Student: The target is a putative pre-16S rRNA nuclease from a Lachnospiraceae bacterium.

Target sequence: MNLLGLDYGSVTVGVAGSDGLFLTAQPIEVIRRNRENQLRETCRRIEEIAKERGVNCLVIGYPIHLNESEGDRAKASAEFAEMLRRRTGLTTVLWDERLTTVSAHRILDEAELGYKKKAEVVDKLAAALMLQSFMDRLNSCPEEKRSLLEEIHGREG

Starting minibinder: QSLEEELKRLRKIAPRMRRFAVKLAKLLEDLGEGEDPEERKELMEAKNSKRRPYLMVNIKIFLIKEQIKEEQQ

Computed backbone of the complex, before any changes:
Amino acid sequence: MNLLGLDYGSVTVGVAGSDGLFLTAQPIEVIRRNRENQLRETCRRIEEIAKERGVNCLVIGYPIHLNESEGDRAKASAEFAEMLRRRTGLTTVLWDERLTTVSAHRILDEAELGYKKKAEVVDKLAAALMLQSFMDRLNSCPEEKRSLLEEIHGREG
Amino acid sequence: QSLEEELKRLRKIAPRMRRFAVKLAKLLEDLGEGEDPEERKELMEAKNSKRRPYLMVNIKIFLIKEQIKEEQQ
Repeated sequence: MNLLGLDYGSVTVGVAGSDGLFLTAQPIEVIRRNRENQLRETCRRIEEIAKERGVNCLVIGYPIHLNESEGDRAKASAEFAEMLRRRTGLTTVLWDERLTTVSAHRILDEAELGYKKKAEVVDKLAAALMLQSFMDRLNSCPEEKRSLLEEIHGREG
Repeated sequence: QSLEEELKRLRKIAPRMRRFAVKLAKLLEDLGEGEDPEERKELMEAKNSKRRPYLMVNIKIFLIKEQIKEEQQ
């Protein structure tokens, strides 16, 4: 199982990948675009990365908040996920991300690099932290992991 | 210590951590699901205990590489 994590933002997409041991998410890149709706080149780059790494499942961050503005972001994330599913044919999962900024700051403090990290560094890690939380869930729940593998098998079939 | 020196140090450490995790994953695969639940549990716990330190090393490598790129701008 090879995952690609995607953190959909207004003019960026953060990209992370699972390692071959399914232990850690690793940051790959941040894909930038000029306008929110200019997704053609972004999707092409994602397809290229997925092909190079042998990805068989896309994990898209899905913000859950109760206010109106975050409902619009959740809808945009779901539309992006559906677009990618159609373009790639890959299994696509929406994953609830919570407190990734808090977790990112804690992880940066534990890294002990000696420099204050900019908000941009936190944002660059967002896809990796989102994907890591999904992998942590699967590593702690073998039945969910098995169910996802079965879904992936059905699509590759 | 300079960022380049720390990057070299971490790049020596990460492959060892990966190889050890590979060994644990292979032992789990070879053991099979139903053959020895207690040994399987112990191997899973050992594998999980290596996950966070390996993640931290990879995050440090990523952050150092990003900072080096910024200094070249």

Tutor: Every structure and outcome here is a prediction, and none rests on a binding measurement.

Student: The first variant changes the binder's leucine 28 to isoleucine, arginine 52 to lysine, methionine 56 to alanine and phenylalanine 62 to tyrosine. What do the old residues touch?

Tutor: We can't tell, because the starting design has no reliable placement on the target. Predicted affinity is about the same, and the variant finds no clear placement either. The start remains our baseline.

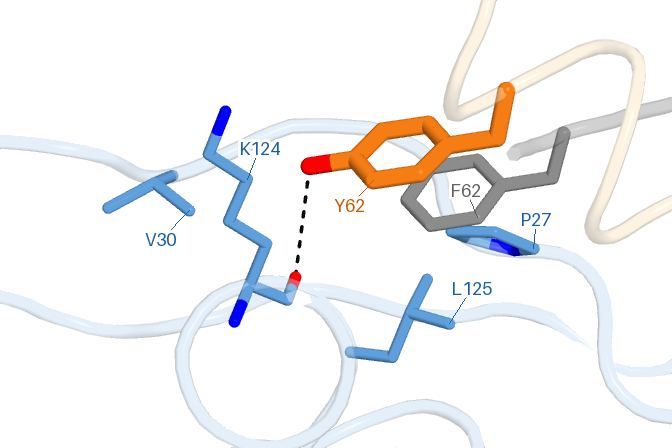
Phenylalanine 62 to tyrosine near target Pro27, Val30, Lys124 and Leu125, with the old side chain gray, the new one orange and target residues blue. Each close-up shows one of several predicted models, with close polar atoms joined by dashes; only those that persist from model to model count as bonds in the text.

Student: What about lysine 60 to alanine and glutamate 70 to aspartate, both in the binder's second helix?

Tutor: Their original contacts are also unknown. Predicted affinity is lower, and with the binding mode still uncertain, no contact explains why.

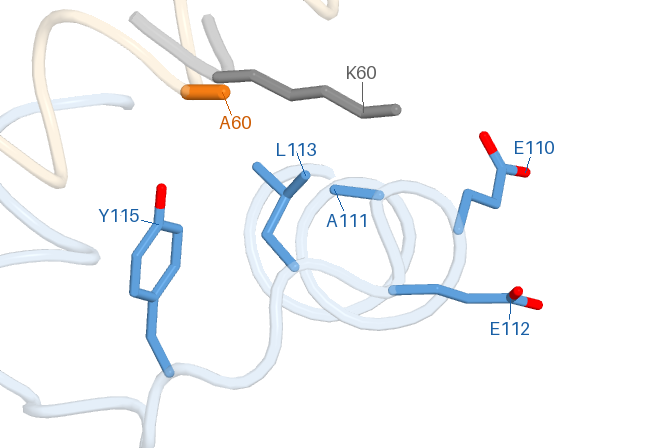
Lysine 60 to alanine, with target Glu110, Ala111 and Leu113.

Student: And arginine 18 to leucine in the first helix, with phenylalanine 62 to leucine and leucine 63 to phenylalanine in the second?

Tutor: Again there are no known contacts to start from. This too comes out lower in predicted affinity, with no trustworthy complex to interpret.

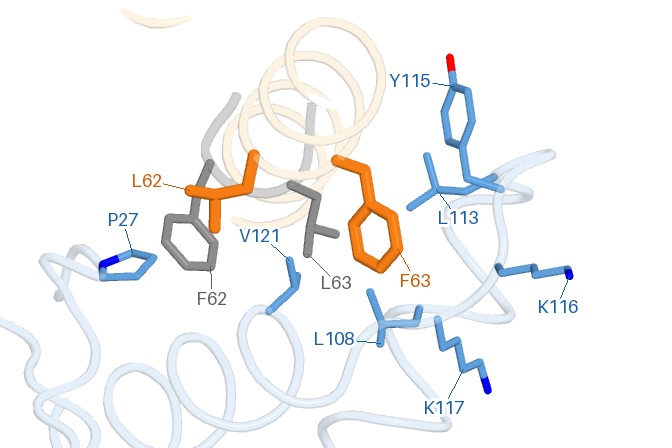
Phenylalanine 62 to leucine and leucine 63 to phenylalanine, near target Pro27, Leu113 and Val121.

Student: Next, from that same unplaced baseline, come arginine 18 to tyrosine, methionine 44 to glutamine, leucine 55 to phenylalanine and phenylalanine 62 to tyrosine.

Tutor: Predicted affinity is higher, and a definite complex emerges, giving us a new baseline. Phe55 lies against target Thr24, Leu129 and Gln132, Tyr62 against target Pro27, Val121 and Lys124, and Tyr18 against target Leu21. Gln44 has no lasting contact. The rings probably help by covering nonpolar surface, though no single substitution can take the credit.

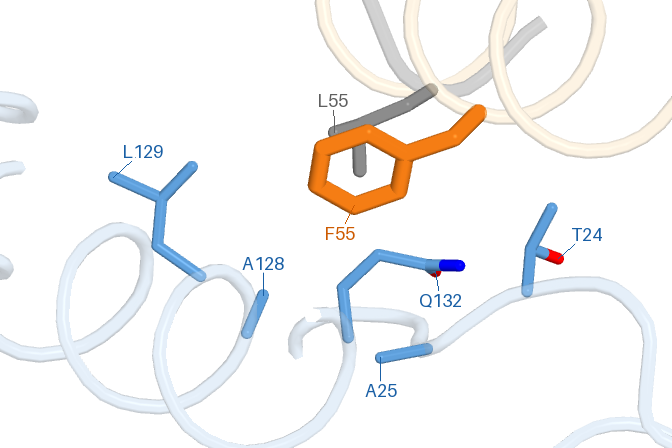
Leucine 55 to phenylalanine, with target Thr24, Leu129 and Gln132.

Student: Now tyrosine 54 to lysine, phenylalanine 55 to arginine and glutamine 67 to glutamate?

Tutor: Tyr54 rests on target Leu23 and Thr24, Phe55 on the patch just described, and Gln67 on target Leu113. The variant's predicted affinity is far lower, and its placement becomes uncertain. All three add charge beside leucines, where shedding water is likely to be costly.

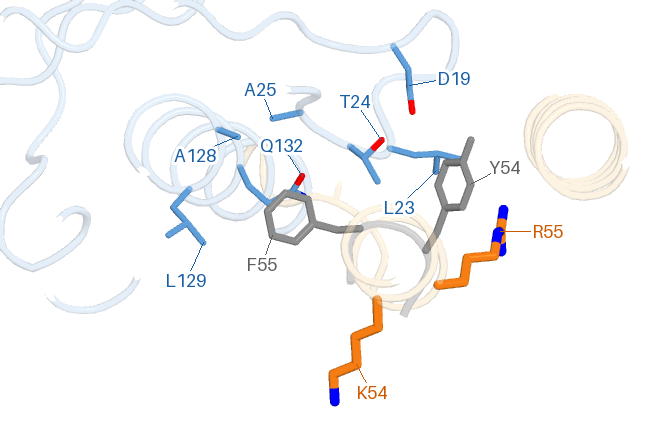
Phenylalanine 55 to arginine and tyrosine 54 to lysine, overlaid on the baseline pose near target Leu23, Thr24 and Leu129.

Student: How do proline 53 to glutamine and methionine 56 to isoleucine fare?

Tutor: Neither old residue touches the target consistently. With this pair predicted affinity is far higher, so it becomes the baseline. Ile56 meets target Glu110 and Ala111. Gln53 makes no steady contact, but removing a proline may regularize the second helix. Elsewhere, Tyr18 trades its contact with target Leu21 for a hydrogen bond to Asp19, and binder Gln44 and Lys47 hydrogen-bond to target Asn139. Better packing, a better helix or both could be responsible.

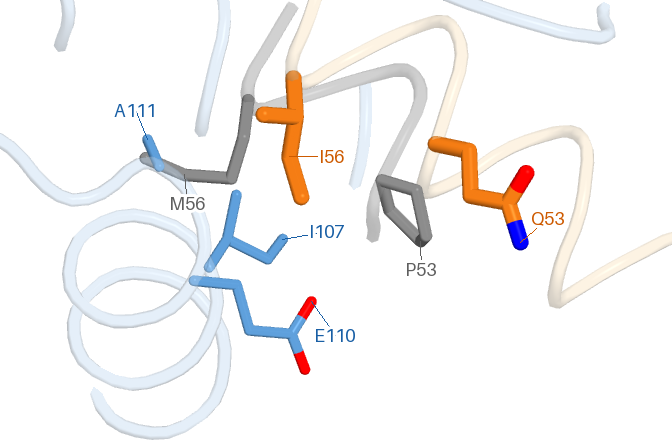
Methionine 56 to isoleucine and proline 53 to glutamine, with the old binder laid onto the new pose by target Ile107, Glu110 and Ala111.

Student: What happens with lysine 12 to arginine, glutamate 45 to arginine and isoleucine 64 to leucine?

Tutor: None of the three has a regular partner on the target. Predicted affinity is essentially unchanged. The replacements stay out of contact too, which may be why even a charge reversal is tolerated. We keep the baseline.

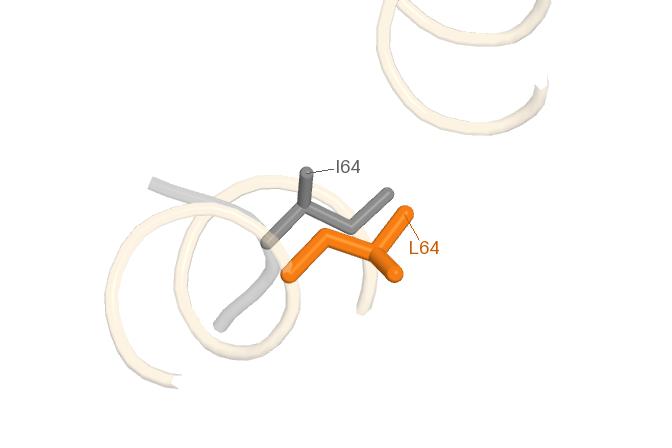
Isoleucine 64 to leucine, with no target residue near enough to draw.

Student: Then valine 22 to alanine, asparagine 48 to glutamate, glutamate 66 to proline and glutamine 67 to methionine?

Tutor: Val22 sits against target Leu21, Asn48 grazes target Asn139 and Ser140, Glu66 grazes target Lys124, and Gln67 is now free. Much lower predicted affinity follows. Met67 reaches target Tyr115, but Ala22 only brushes target Leu21 and Leu23, Glu48 has no steady partner, and the hydrogen bonds to Asn139 vanish. Pro66, still barely reaching Lys124, may also distort the helix.

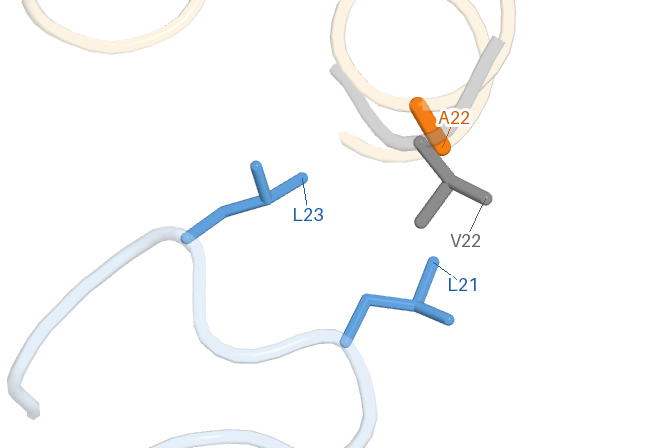
Valine 22 to alanine, beside target Leu21 and Leu23.

Student: Suppose we take tyrosine 18 to isoleucine, valine 22 to isoleucine, arginine 52 to isoleucine and glutamate 66 to lysine.

Tutor: Tyr18 has its hydrogen bond to target Asp19, and Arg52 forms a salt bridge with target Glu110, though near the like-charged Arg106. Val22 and Glu66 are as before. Predicted affinity ends up far lower, and the binder shifts. Ile18 now touches target Thr24, Ile22 target Leu21 and Leu23, and Ile52 target Val102 and Ile107, while Lys66 pairs with target Glu120. These gains apparently cannot replace the lost polar links to Asp19, Glu110 and Asn139.

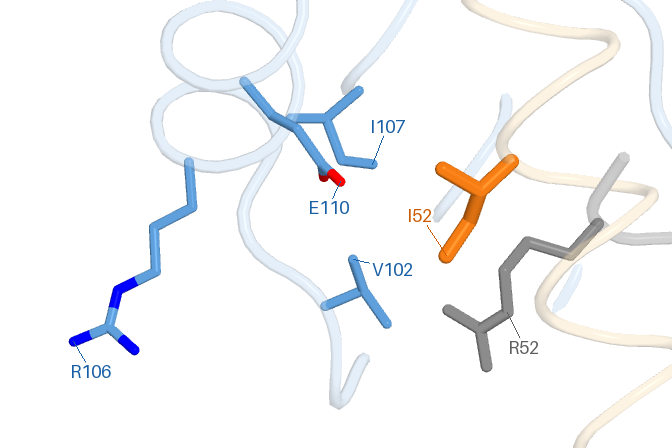
Arginine 52 to isoleucine, with target Val102, Arg106, Ile107 and Glu110.

Student: What of arginine 40 to tyrosine with tyrosine 54 to asparagine?

Tutor: Arg40 has no stable target contact, while Tyr54 leans on target Thr24. Here predicted affinity is much lower, and no dependable complex forms. Either substitution could be responsible, and the contacts don't settle which.

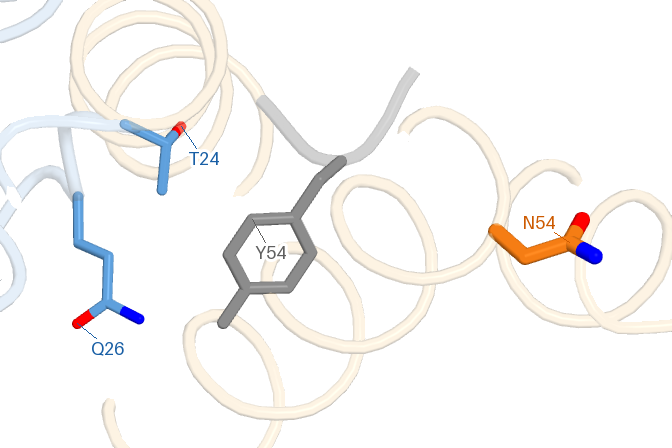
Tyrosine 54 to asparagine, overlaid on the baseline pose beside target Thr24 and Gln26.

Student: The next variant has arginine 51 to serine, phenylalanine 55 to serine, tyrosine 62 to leucine and leucine 63 to valine.

Tutor: Arg51 hydrogen-bonds to the backbone of target Leu23 and forms a salt bridge with Asp136. Phe55 nestles among target Ala25, Ile107, Ala128, Leu129 and Gln132. Tyr62 covers target Pro27 and Leu125, and Leu63 meets target Leu113, Val121 and Leu125. The result is far lower predicted affinity, with no clear placement. Every replacement is smaller, so they probably leave gaps along the interface as well as removing a charge pair.

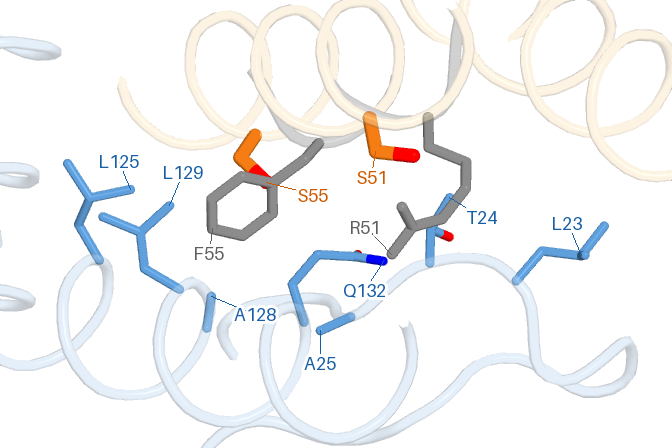
Arginine 51 to serine and phenylalanine 55 to serine, near target Leu23, Ala25, Leu129 and Gln132.

Student: And arginine 52 to glutamate with glutamine 67 to asparagine?

Tutor: Arg52 lies near target Arg106 and pairs with Glu110, while Gln67 has no steady partner. Predicted affinity is far lower, and the complex is no longer well defined. Glutamate might seem to suit Arg106, but it would also face Glu110, and that repulsion is the likelier cause.

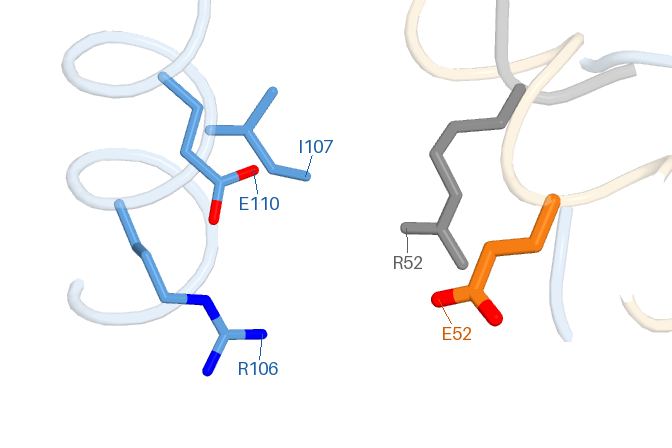
Arginine 52 to glutamate, with target Arg106, Ile107 and Glu110.

Student: How about asparagine 48 to alanine, tyrosine 54 to asparagine and isoleucine 64 to leucine?

Tutor: Asn48 skims target Asn139 and Ser140, Tyr54 rests on target Thr24, and Ile64 is away from the target. This combination has higher predicted affinity and becomes the baseline. Asn54 still touches Thr24, while Ala48 and Leu64 have no steady contact. Tyr18 gains target Leu23, Arg52 gains target Ile107, and the backbone of Phe55 hydrogen-bonds to Thr24. Alanine and leucine favor helices, which may help the binder settle. Since Asn54 is acceptable here, its earlier setback may reflect Tyr40 or the absence of these two companions.

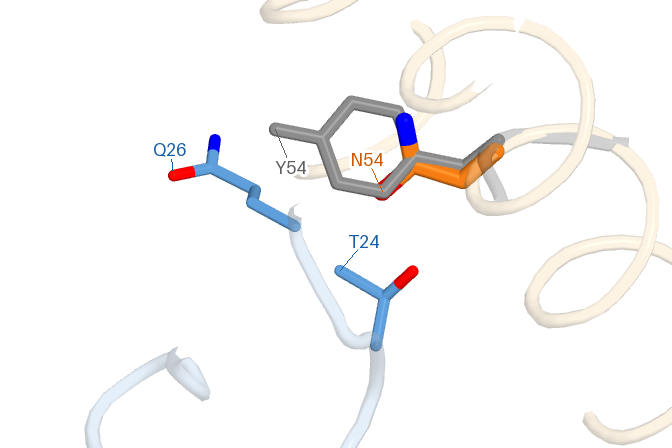
Tyrosine 54 to asparagine, beside target Thr24 and Gln26.

Student: Now tyrosine 18 to phenylalanine, alanine 21 to leucine, phenylalanine 55 to valine and leucine 63 to phenylalanine?

Tutor: Tyr18 bonds to target Asp19, binder Ala21 just reaches target Leu23, Phe55 fills its pocket, and Leu63 lies on target Leu113, Val121 and Leu125. The prediction is for much lower affinity. The binder's new Leu21 presses on Leu23 and Phe63 adds target Lys124, but Phe18 lacks the hydroxyl for Asp19, and Val55 keeps only target Ile107 and Gln132. Lys47 and Arg51 also lose hydrogen bonds. An underfilled pocket and fewer polar links plausibly outweigh the added packing.

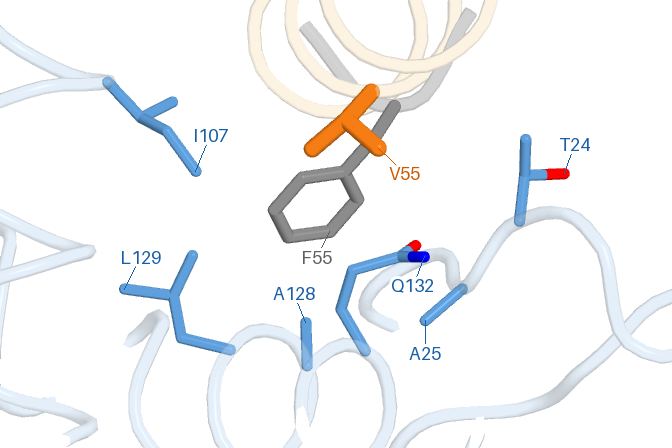
Phenylalanine 55 to valine, with target Ala25, Ile107, Ala128, Leu129 and Gln132.

Student: What about arginine 51 to histidine and arginine 52 to lysine?

Tutor: Arg51 engages target Leu23, Asp136 and Asn139, and Arg52 engages target Ile107 and Glu110. Predicted affinity is again far lower. Lys52 keeps the salt bridge but loses Ile107. His51 keeps only packing against Leu23, and binder Lys47 lets go of Asn139. Position 51 is the stronger suspect, since histidine is shorter and usually uncharged.

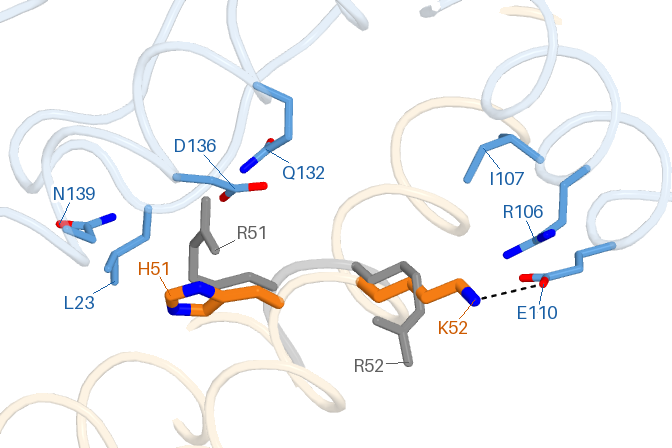
Arginine 51 to histidine and arginine 52 to lysine, near target Leu23, Glu110 and Asp136.

Student: Consider tyrosine 18 to methionine, valine 22 to isoleucine, arginine 51 to tyrosine and lysine 60 to alanine.

Tutor: Tyr18 and Arg51 hold target Asp19 and Asp136 respectively, Val22 touches target Leu21 and Leu23, and Lys60 lies against target Ala111. These substitutions leave predicted affinity far lower and the placement unresolved. Removing the partners of both aspartates is a plausible cause.

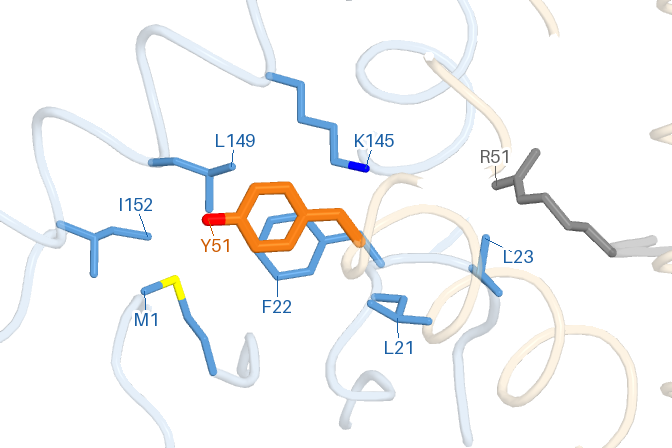
Arginine 51 to tyrosine, overlaid on the baseline pose near target Leu21, Phe22 and Leu23.

Student: And alanine 25 to leucine, asparagine 54 to histidine, phenylalanine 55 to tryptophan and lysine 60 to tryptophan?

Tutor: Binder Ala25 brushes target Leu23, Asn54 touches target Thr24, Phe55 occupies its pocket, and Lys60 meets target Ala111. Far lower affinity is predicted, without a convincing complex. All four replacements are bulkier, so crowding is likely, though we can't say where.

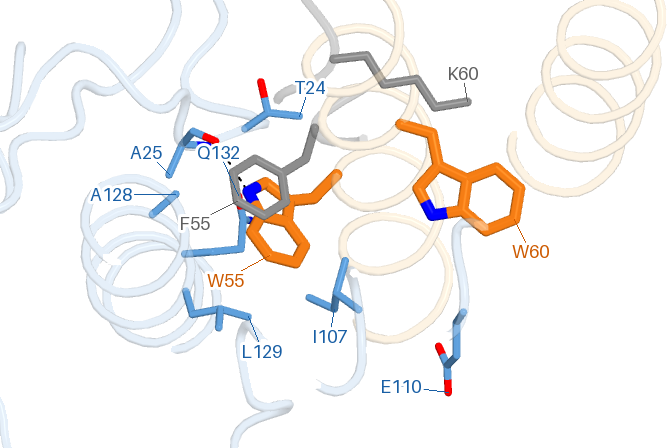
Phenylalanine 55 to tryptophan and lysine 60 to tryptophan, near target Ile107, Glu110 and Leu129.

Student: Which design is best overall?

Tutor: The baseline that gained Ala48, Asn54 and Leu64. It also carries Tyr18, Gln44, Gln53, Phe55, Ile56 and Tyr62 from earlier variants. Its modelled interface is well defined, and its predicted affinity is far higher than the start's.

Final sequence: QSLEEELKRLRKIAPRMYRFAVKLAKLLEDLGEGEDPEERKELQEAKASKRRQNFIVNIKIYLLKEQIKEEQQ

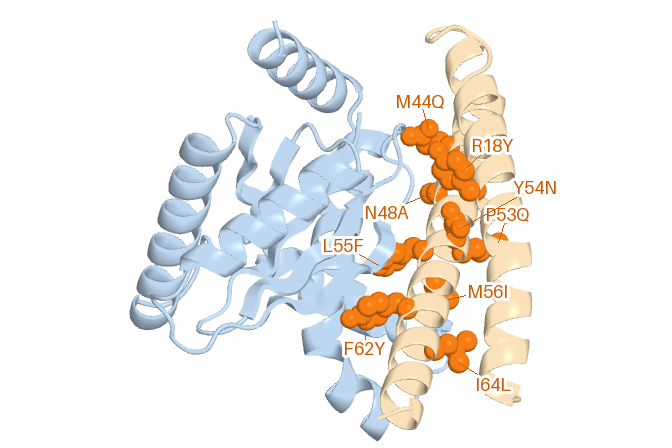
The final complex, with the target pale blue, the binder pale orange and side chains that differ from the start as orange spheres.

Student: So what does this target want from a binder?

Tutor: The predictions favor a nonpolar stripe along the second helix. Phe55 fills the pocket around target Ala25, Ile107 and Leu129, Ile56 meets target Ala111, and Ile59, Tyr62 and Leu63 surround target Leu125. From the first helix, Val22 covers target Leu21 and Leu23.

Around that stripe they favor matched polar partners: Arg51 for target Asp136 and the Leu23 backbone, Arg52 for target Glu110, and Tyr18's hydroxyl for target Asp19. Lys47 hydrogen-bonds to target Asn139, Asn58 to target Thr24 and the Ala25 backbone, and Glu66 and Glu70 pair with target Lys124.

They argue against smaller, larger or charged side chains at position 55, replacing either arginine at 51 and 52, and proline within the second helix. Because substitutions always came in groups, each of these preferences is an inference.